Side-chain replacements in an antibody Fv against a glutaredoxin domain-containing protein

The starting design is an antibody Fv modelled against a glutaredoxin domain-containing protein. All structures and changes in binding described here come from computation, with nothing measured in the lab.

Target sequence: MQKLKPLLYGTDWCPKTTGFRNYFQLMGISYEYFNVEKDPDAEQAVKDMNNGKIKFPMVVIGEKKLKNPSIQDLNIALNSYGLLTQEAE

Starting design: VH: QVQLVQSGAEVKKPGASVKVSCKASGYTFIDEMIEWVRQAPRQGLEWMGEIFAFDAVTRLNQKFKDRVTMTRDTSTSTVYMELSSLRSEDTAVYYCARFDDETDDEYWGQGTLVTVSS VL: DIVMTQTPLSLSVTPGQPASISCRSSQSLVSSDGNVFFYWYLHKPGQPPQLLIYEVSNRASGVPDRFSGSGSGTDFTLKISRVEAEDVGVYYCMQSSKGQATFGGGTKVEIK

Modelled complex:
């Protein structure tokens, strides 16, 4: 069974973007990172999802588009797609 | 209600260091970035950098990168800015702030006066 | 890297009269996507800075409609249609393109 990968849009200099990358790595979540300043297709994807404006970090998980989410909102979305199932204490 | 409360005024000699604290309340501390801005006499506002409270990743103004350290303590919901090798030009009011680019809400600490004099 | 130059340095205004403050950036602030991360702040002595205008022309919450922002490229303007006593302070433009913020040198607004 193929797992969904979160798509993370941001920049290399943004601390919150880096924090989300660190979080995905810490949690063992396979994800794809797109730099909106270096990748015109990523820039356009964010604009298409956000009324023509760049917002970052942005996280796409399946059908959910999270605009600059809190960690709590990110976790709710990850959990709804089964990406946190191994961490239930 | 969101509040940022800073430590009190400090007087330092050139070459010393200062560590200013900023205690956050009224929101989930780890979810947001905190900015540091200072205002020196006759020099207006100057951005010093920012820290993401979740894991302490920072971005520092290049002017200060060798002298500024920003940290946080999640158990006390507090961020810190430490400026080393102080000079008289570092005399300023130092502010912490939480900017919100989506809702236009901004929350600022009350400011901390740091005076550097011999 | 991006220098923000404000004019005038100070402005004395009769209450009820308009005021206009200009800010010029050393580089175009329009990114390839058309977004402009340009802001106006008011700083009153003894208080923290207050956001007035975000993204060129949007008033922040609680900011009266006598404040308006405009501009593009390298040239930006803050207008106060009718200056009131509470508007006294130092006004700063700020840009945060590429994530590194820089402020203008400030414009002091006083009441005559």
């Amino acid at each position: 069974m193929q797992k969904l990968k979160p798509l993370l849009y941001g920049t290399d200099w943004c601390p919150k973007t880096t924090g989300f990358r660190n979080y995905f790595q810490l949690m063992g979540i396979s994800y794809e990172y797109f730099n909106v300043e270096k990748d015109p297709d990523a820039e356009q994807a964010v604009k298409d999802m956000n009324n023509g404006k760049i917002k970052f970090p942005m996280v796409v998980i399946g059908e959910k588009k999270l605009k600059n989410p809190s960690i709590q909102d990110l976790n709710i979305a990850l959990n709804s797609y089964g990406l946190l199932t191994q961490e239930a204490e | 209600q969101v509040q940022l409360v800073q430590s009190g005024a400090e007087v330092k000699k050139p070459g010393a260091s200062v560590k200013v604290s900023c205690k956050a309340s009224g929101y989930t501390f780890i979810d947001e970035m905190i900015e540091w801005v200072r205002q020196a006499p006759r020099q207006g506002l100057e951005w010093m950098g920012e820290i993401f409270a979740f894991d302490a990743v920072t971005r520092l103004n290049q002017k200060f990168k060798d002298r500024v350290t920003m940290t946080r303590d999640t158990s006390t919901s507090t961020v810190y800015m430490e400026l080393s090798s102080l000079r008289s030009e570092d005399t300023a009011v130092y502010y912490c702030a939480r900017f919100d680019d989506e809702t236009d809400d901004e929350y600022w600490g009350q400011g901390t006066l740091v005076t550097v004099s011999s | 890297d991006i220098v923000m130059t404000q004019t005038p340095l100070s402005l004395s205004v009769t209450p009820g009269q308009p005021a206009s403050i200009s800010c010029r950036s050393s580089q175009s602030l329009v990114s390839s996507d058309g977004n402009v991360f340009f802001y106006w702040y008011l700083h009153k002595p003894g208080q923290p800075p207050q956001l007035l205008i975000y993204e060129v022309s949007n008033r922040a919450s609680g900011v009266p409609d006598r404040f308006s922002g405009s501009g593009s490229g390298t040239d930006f303007t803050l207008k106060i249609s009718r200056v009131e006593a509470e508007d006294v302070g130092v006004y700063y433009c700020m840009q945060s393109s590429k994530g590194q913020a820089t402020f203008g040198g400030g414009t002091k607004v006083e009441i005559k």

Numbering runs sequentially along each chain. Binder residues are marked VH or VL, and unmarked residues belong to the target.

The second VH loop lies against a helical face of the target. VH Phe52 rests on Pro15, Lys16, Gly19 and Phe20, VH Phe54 on Tyr23 and Ile71, and VH Arg59 on Trp13 and Pro15. The first VL loop meets another patch, around Glu43, Lys47 and Ile54. Each trial is compared with its parent, the best design so far.

Trial 1. True or false: with VH E50K and F54E, does the binder fall short of the parent? Prediction: true, it binds far less well. In the parent, VH Glu50 touches Pro15 and VH Phe54 covers Tyr23 and Ile71. The variant has no reliable pose. A charge probably suits that hydrophobic patch poorly, though the charge reversal at VH 50 may also contribute.

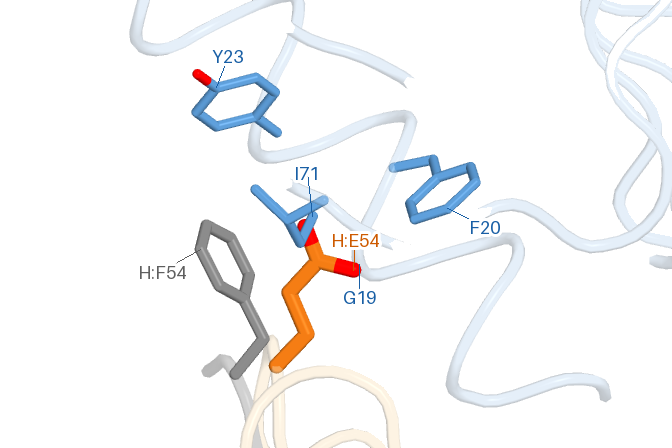
VH F54E overlaid on the parent's pose near target Tyr23 and Ile71, with the old side chain gray, the new one orange and target residues blue. In every panel, a dashed line is a polar contact in that particular model; a bond that most other predictions lack is treated as absent in the text.

Trial 2. Up, down or flat: how do VH R59S and E102G affect binding? Prediction: flat. VH Ser59 keeps Pro15 but loses Trp13, while VH 102, in the third loop, only grazes the target either way. A salt bridge appears between VH Asp100 and Lys55, so gains may offset losses. The parent stays.

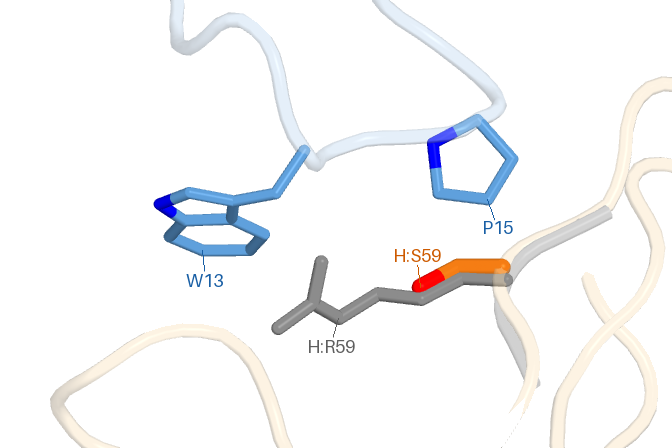
VH R59S beside target Trp13 and Pro15.

Trial 3. Will VL N35S let the binder engage the target more strongly? Prediction: no, about as strongly. VL Asn35 lies against Lys53 and Ile54, whereas the shorter serine makes no lasting contact. The asparagine's contacts therefore seem to add little, and the parent is retained.

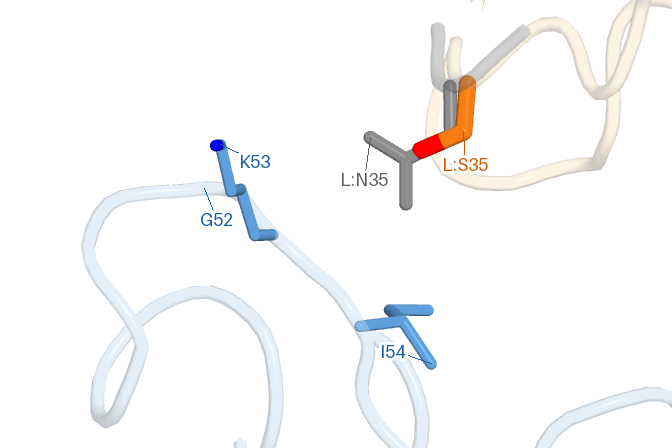
VL N35S with target Gly52, Lys53 and Ile54.

Trial 4. How does VL S31F change affinity for the target? Prediction: it probably raises it greatly. The serine, in the first VL loop, has no stable contact, but phenylalanine reaches Val36, Glu37, Glu43 and Ile54. The ring plausibly buries the two hydrophobic side chains and the carbon stems of the glutamates. Elsewhere, VL Phe37 settles on Ile54 and VH Asp101 forms a salt bridge with Lys55. This variant becomes the parent.

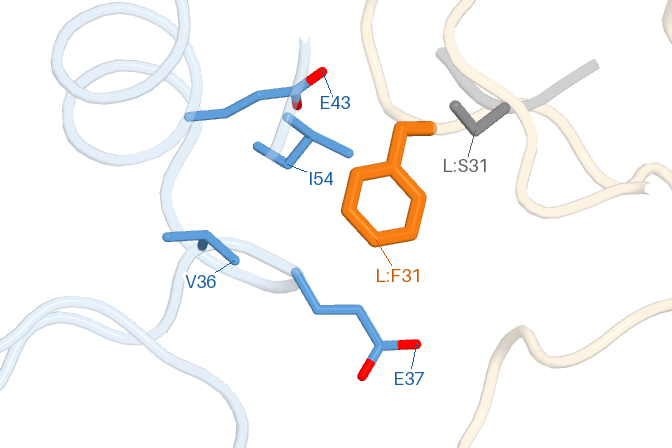
VL S31F among target Val36, Glu37, Glu43 and Ile54.

Trial 5. Could you check whether VH F52E with VL F31K and N58K gives the target a stronger partner? Prediction: no, a far weaker one. VH Phe52 on the helix and VL Phe31 beside Val36 both give way to charged residues, while VL Asn58 only skims Lys53 in the parent. The variant cannot be placed with confidence. Losing the rings is the likely cause, but their effects cannot be separated.

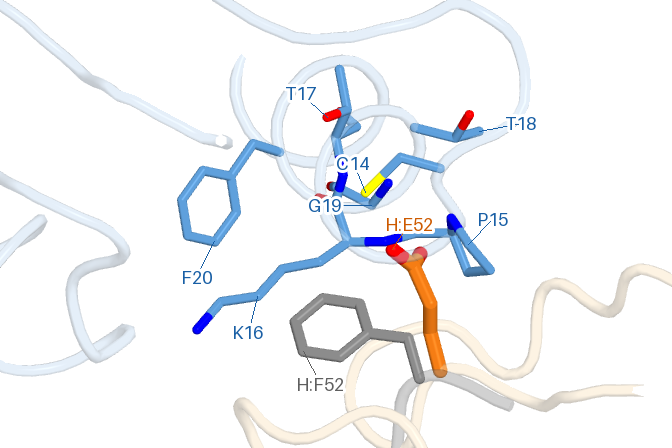
VH F52E overlaid on the parent's pose, with target Cys14 through Phe20.

Trial 6. True or false: with VL K98R, the binder no longer binds as well as the parent? Prediction: false, it binds about as well. In the third VL loop, lysine brushes Trp13 and Glu37, and arginine brushes only Trp13. Keeping the charge at a marginal position appears harmless, even though VL Phe37 loses contact with Ile54. The replacement is not kept.

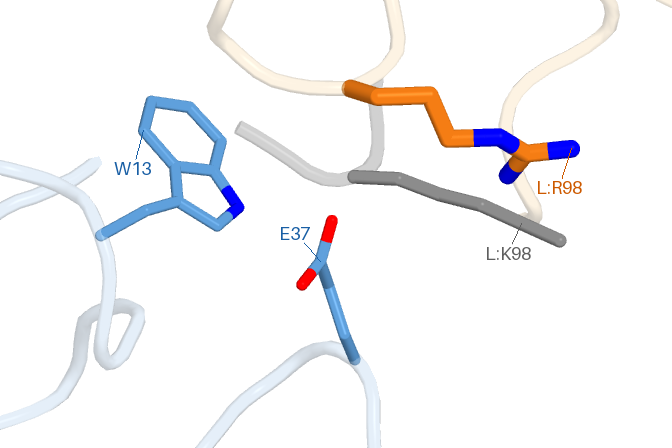
VL K98R near target Trp13 and Glu37.

Trial 7. Does binding go up, go down or stay flat with VH D101S? Prediction: flat. VH Asp101, in the third loop, makes a salt bridge with Lys55 and a hydrogen bond to Asn68, while serine hardly reaches Asn68. Such polar pairs may earn little because both partners must shed water to form them. The parent stands.

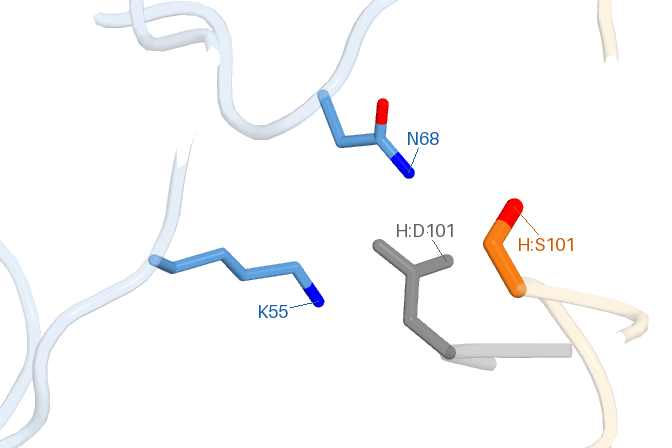
VH D101S with target Lys55 and Asn68.

Trial 8. Will VH V57T and VL G99E make the binder hold the target more strongly? Prediction: yes, more strongly. Threonine, shaped like valine but bearing a hydroxyl, keeps the contacts with Pro15 and Thr18. VL Glu99 lies against Trp13, which glycine scarcely meets. Covering the tryptophan may help, but neither replacement is tested alone. Both are carried forward.

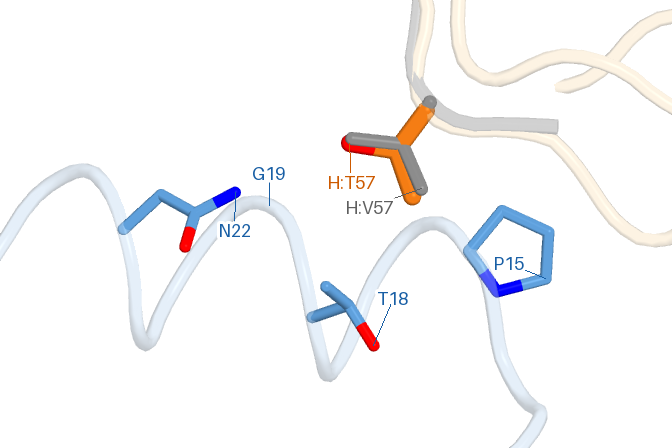
VH V57T beside target Pro15, Thr18, Gly19 and Asn22.

Trial 9. What do VH M33Y, F52W and F54L do to affinity? Prediction: they probably lower it sharply. VH Tyr33 keeps methionine's contacts and adds a hydrogen bond to the Lys16 backbone. However, VH Trp52 loses Pro15, VH Leu54 loses Tyr23, and VH Asp31 loses its backbone hydrogen bond to Lys16. Two larger rings and a smaller leucine may together fit the helix less closely.

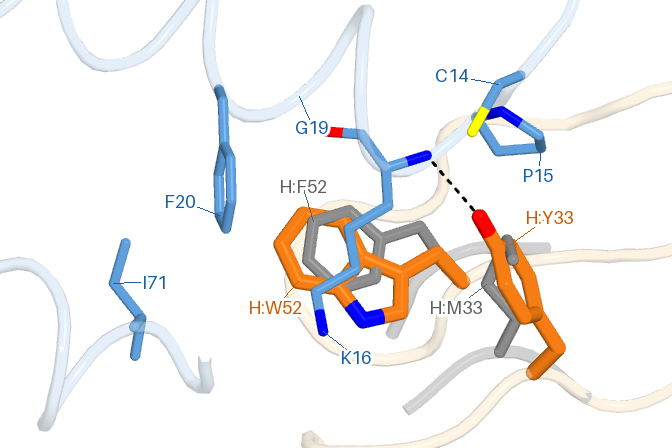
VH F52W and M33Y around target Pro15, Lys16, Gly19 and Phe20.

Trial 10. Do VH F54V and VL K98W give the target a stronger partner than the parent? Prediction: no, a much weaker one. No dependable pose emerges. Valine is probably too short to span Tyr23 and Ile71 as VH Phe54 does, although a bulky tryptophan at VL 98, near Trp13, could also interfere.

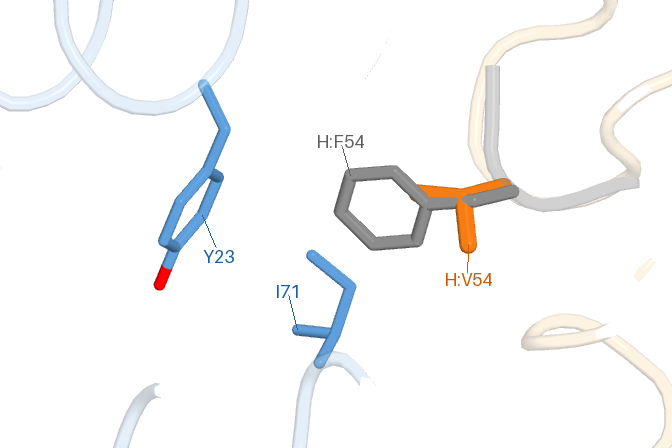
VH F54V with target Tyr23 and Ile71.

Trial 11. True or false: VH R59V leaves the binder weaker than the parent? Prediction: true, far weaker. Valine keeps Pro15 but loses arginine's contact with Trp13, while VH Glu102 gains a salt bridge with Lys55. Serine loses the same contact in trial 2 without evident cost, so that loss alone does not explain the drop. The different parent, the accompanying replacement in that trial or valine's branched shape may matter.

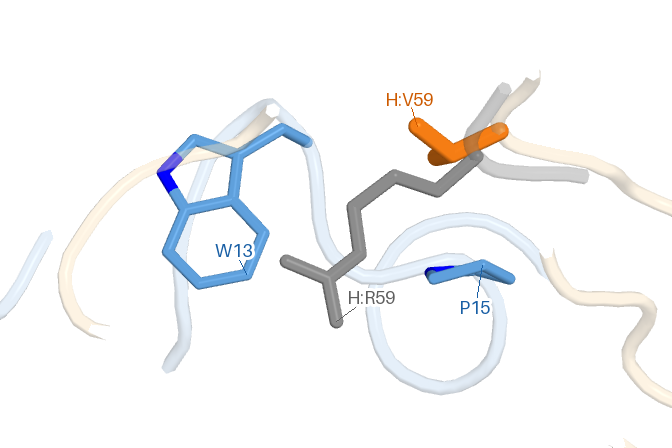
VH R59V next to target Trp13 and Pro15.

Trial 12. Up, down or flat: where does binding go with VH D31N and E50Y plus VL S32I? Prediction: far down. VL Ser32 hydrogen-bonds to Glu43 and Lys47. Isoleucine trades those bonds for packing against Val36, Glu43, Ile54 and Phe56, and VL Phe31 loses Ile54, suggesting competition for one patch. VH Tyr50 has less contact with Pro15 than glutamate does. New hydrogen bonds, including one from VH Asn31 to Gln72, do not rescue the combination.

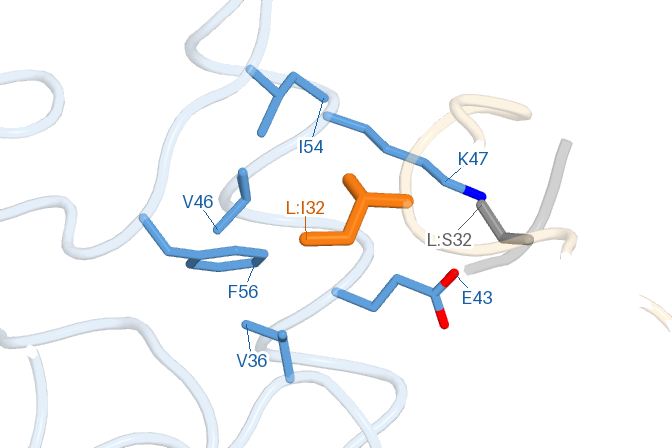
VL S32I, with the parent laid onto the new pose, near target Val36, Glu43, Lys47, Ile54 and Phe56.

Trial 13. Will VL S32D and N35Q let the binder engage more strongly? Prediction: no, less strongly. VL Asp32 gains a salt bridge with Lys47 but gives up serine's hydrogen bonds to Glu43. VL Gln35 keeps Lys53 and adds a hydrogen bond to the Ile54 backbone. A negative charge near Glu43 may cost more than these additions return.

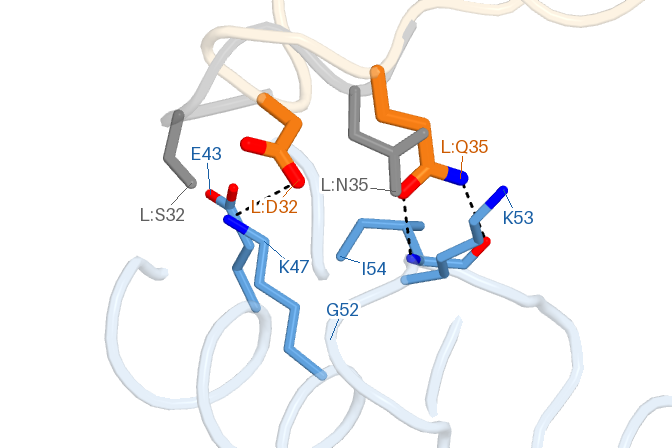
VL S32D and N35Q with target Glu43, Lys47, Lys53 and Ile54.

Trial 14. How does VH T57Y with VL F31V and N35D change affinity? Prediction: it probably lowers it greatly. VH Tyr57 extends along the helix to Gly19 and Asn22, and VL Asp35 exchanges contact with Lys53 for a hydrogen bond to the Ile54 backbone. VL Val31 only grazes Glu43, leaving the patch that phenylalanine covers. Given trial 4, that loss is a likely contributor.

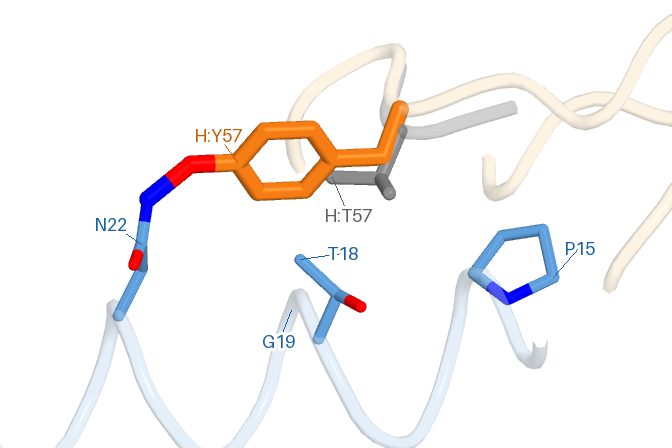
VH T57Y alongside target Pro15, Thr18, Gly19 and Asn22.

Trial 15. Could you check whether VH M33L, D55N and F99S give the target a stronger partner? Prediction: yes, a stronger one. VH Asp55 hydrogen-bonds to Asn22, whereas asparagine sits on Gly19 and bonds to its backbone, perhaps because a neutral amide can approach the helix more easily. VH Leu33 keeps Pro15 but loses Lys16, and VH 99 has no persistent contact either way. VH Thr57 adds a hydrogen bond to the Pro15 backbone, and VH Ile30 meets Ile71. The credit cannot be divided, and all three replacements enter the parent.

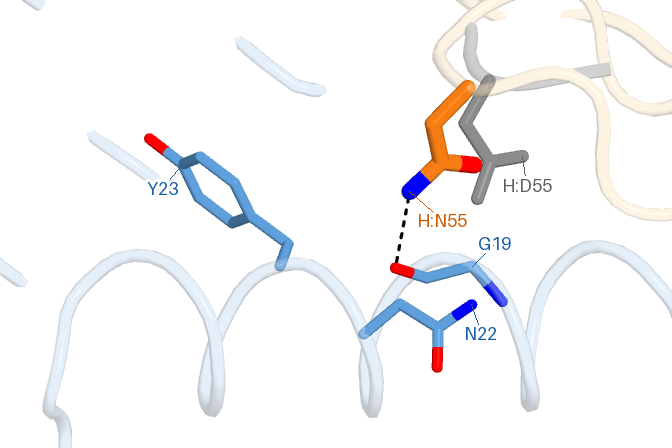
VH D55N near target Gly19, Asn22 and Tyr23.

Trial 16. True or false: with VH I30V, F52V and R59K, the binder no longer matches the parent? Prediction: true, it binds far less well. Each replacement shrinks a contacting side chain: VH Ile30 on Ile71, VH Phe52 on the helix, and VH Arg59 on Trp13 and Pro15. The variant's pose is uncertain, so lost packing is only a plausible explanation.

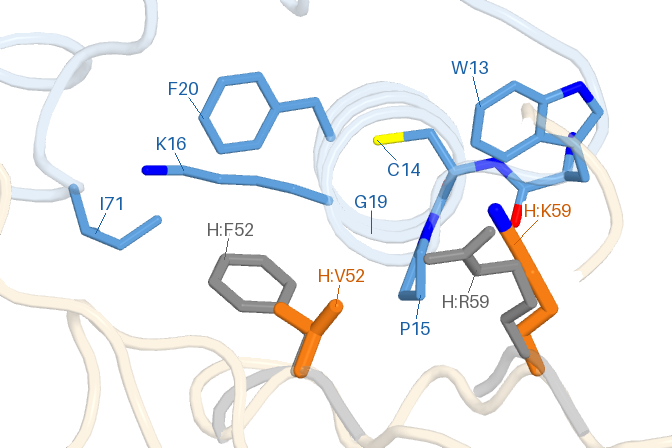
VH F52V and R59K overlaid on the parent's pose, with target Trp13, Pro15, Lys16, Gly19 and Phe20.

The best design overall is the variant from trial 15, predicted to bind far better than the start. It carries VH M33L, D55N, V57T and F99S, with VL S31F and G99E.

Final design: VH: QVQLVQSGAEVKKPGASVKVSCKASGYTFIDELIEWVRQAPRQGLEWMGEIFAFNATTRLNQKFKDRVTMTRDTSTSTVYMELSSLRSEDTAVYYCARSDDETDDEYWGQGTLVTVSS VL: DIVMTQTPLSLSVTPGQPASISCRSSQSLVFSDGNVFFYWYLHKPGQPPQLLIYEVSNRASGVPDRFSGSGSGTDFTLKISRVEAEDVGVYYCMQSSKEQATFGGGTKVEIK

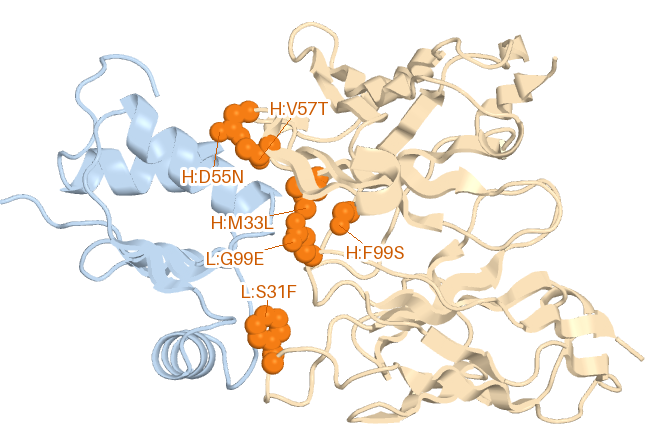
The final complex, with the target pale blue, the binder pale orange and side chains that differ from the start as orange spheres.

What does this target want from a binder? The predictions favor aromatic cover on two surfaces. The clearest case is VL Phe31, over Val36, Ile54 and Phe56. On the helical face they favor VH Phe52 and VH Phe54, although those positions change only in combinations. Around the rings, they favor VH Arg59 beside Trp13 and a small hydrogen-bonding serine at VL 32. VH Leu33, VH Asn55, VH Thr57 and VL Glu99 are supported as members of groups.

The predictions tolerate serine at VL 35 or VH 101 and arginine at VL 98. They argue against charged or smaller residues in place of the three key phenylalanines, against valine at VH 59, and against giving up close packing for extra hydrogen bonds or salt bridges.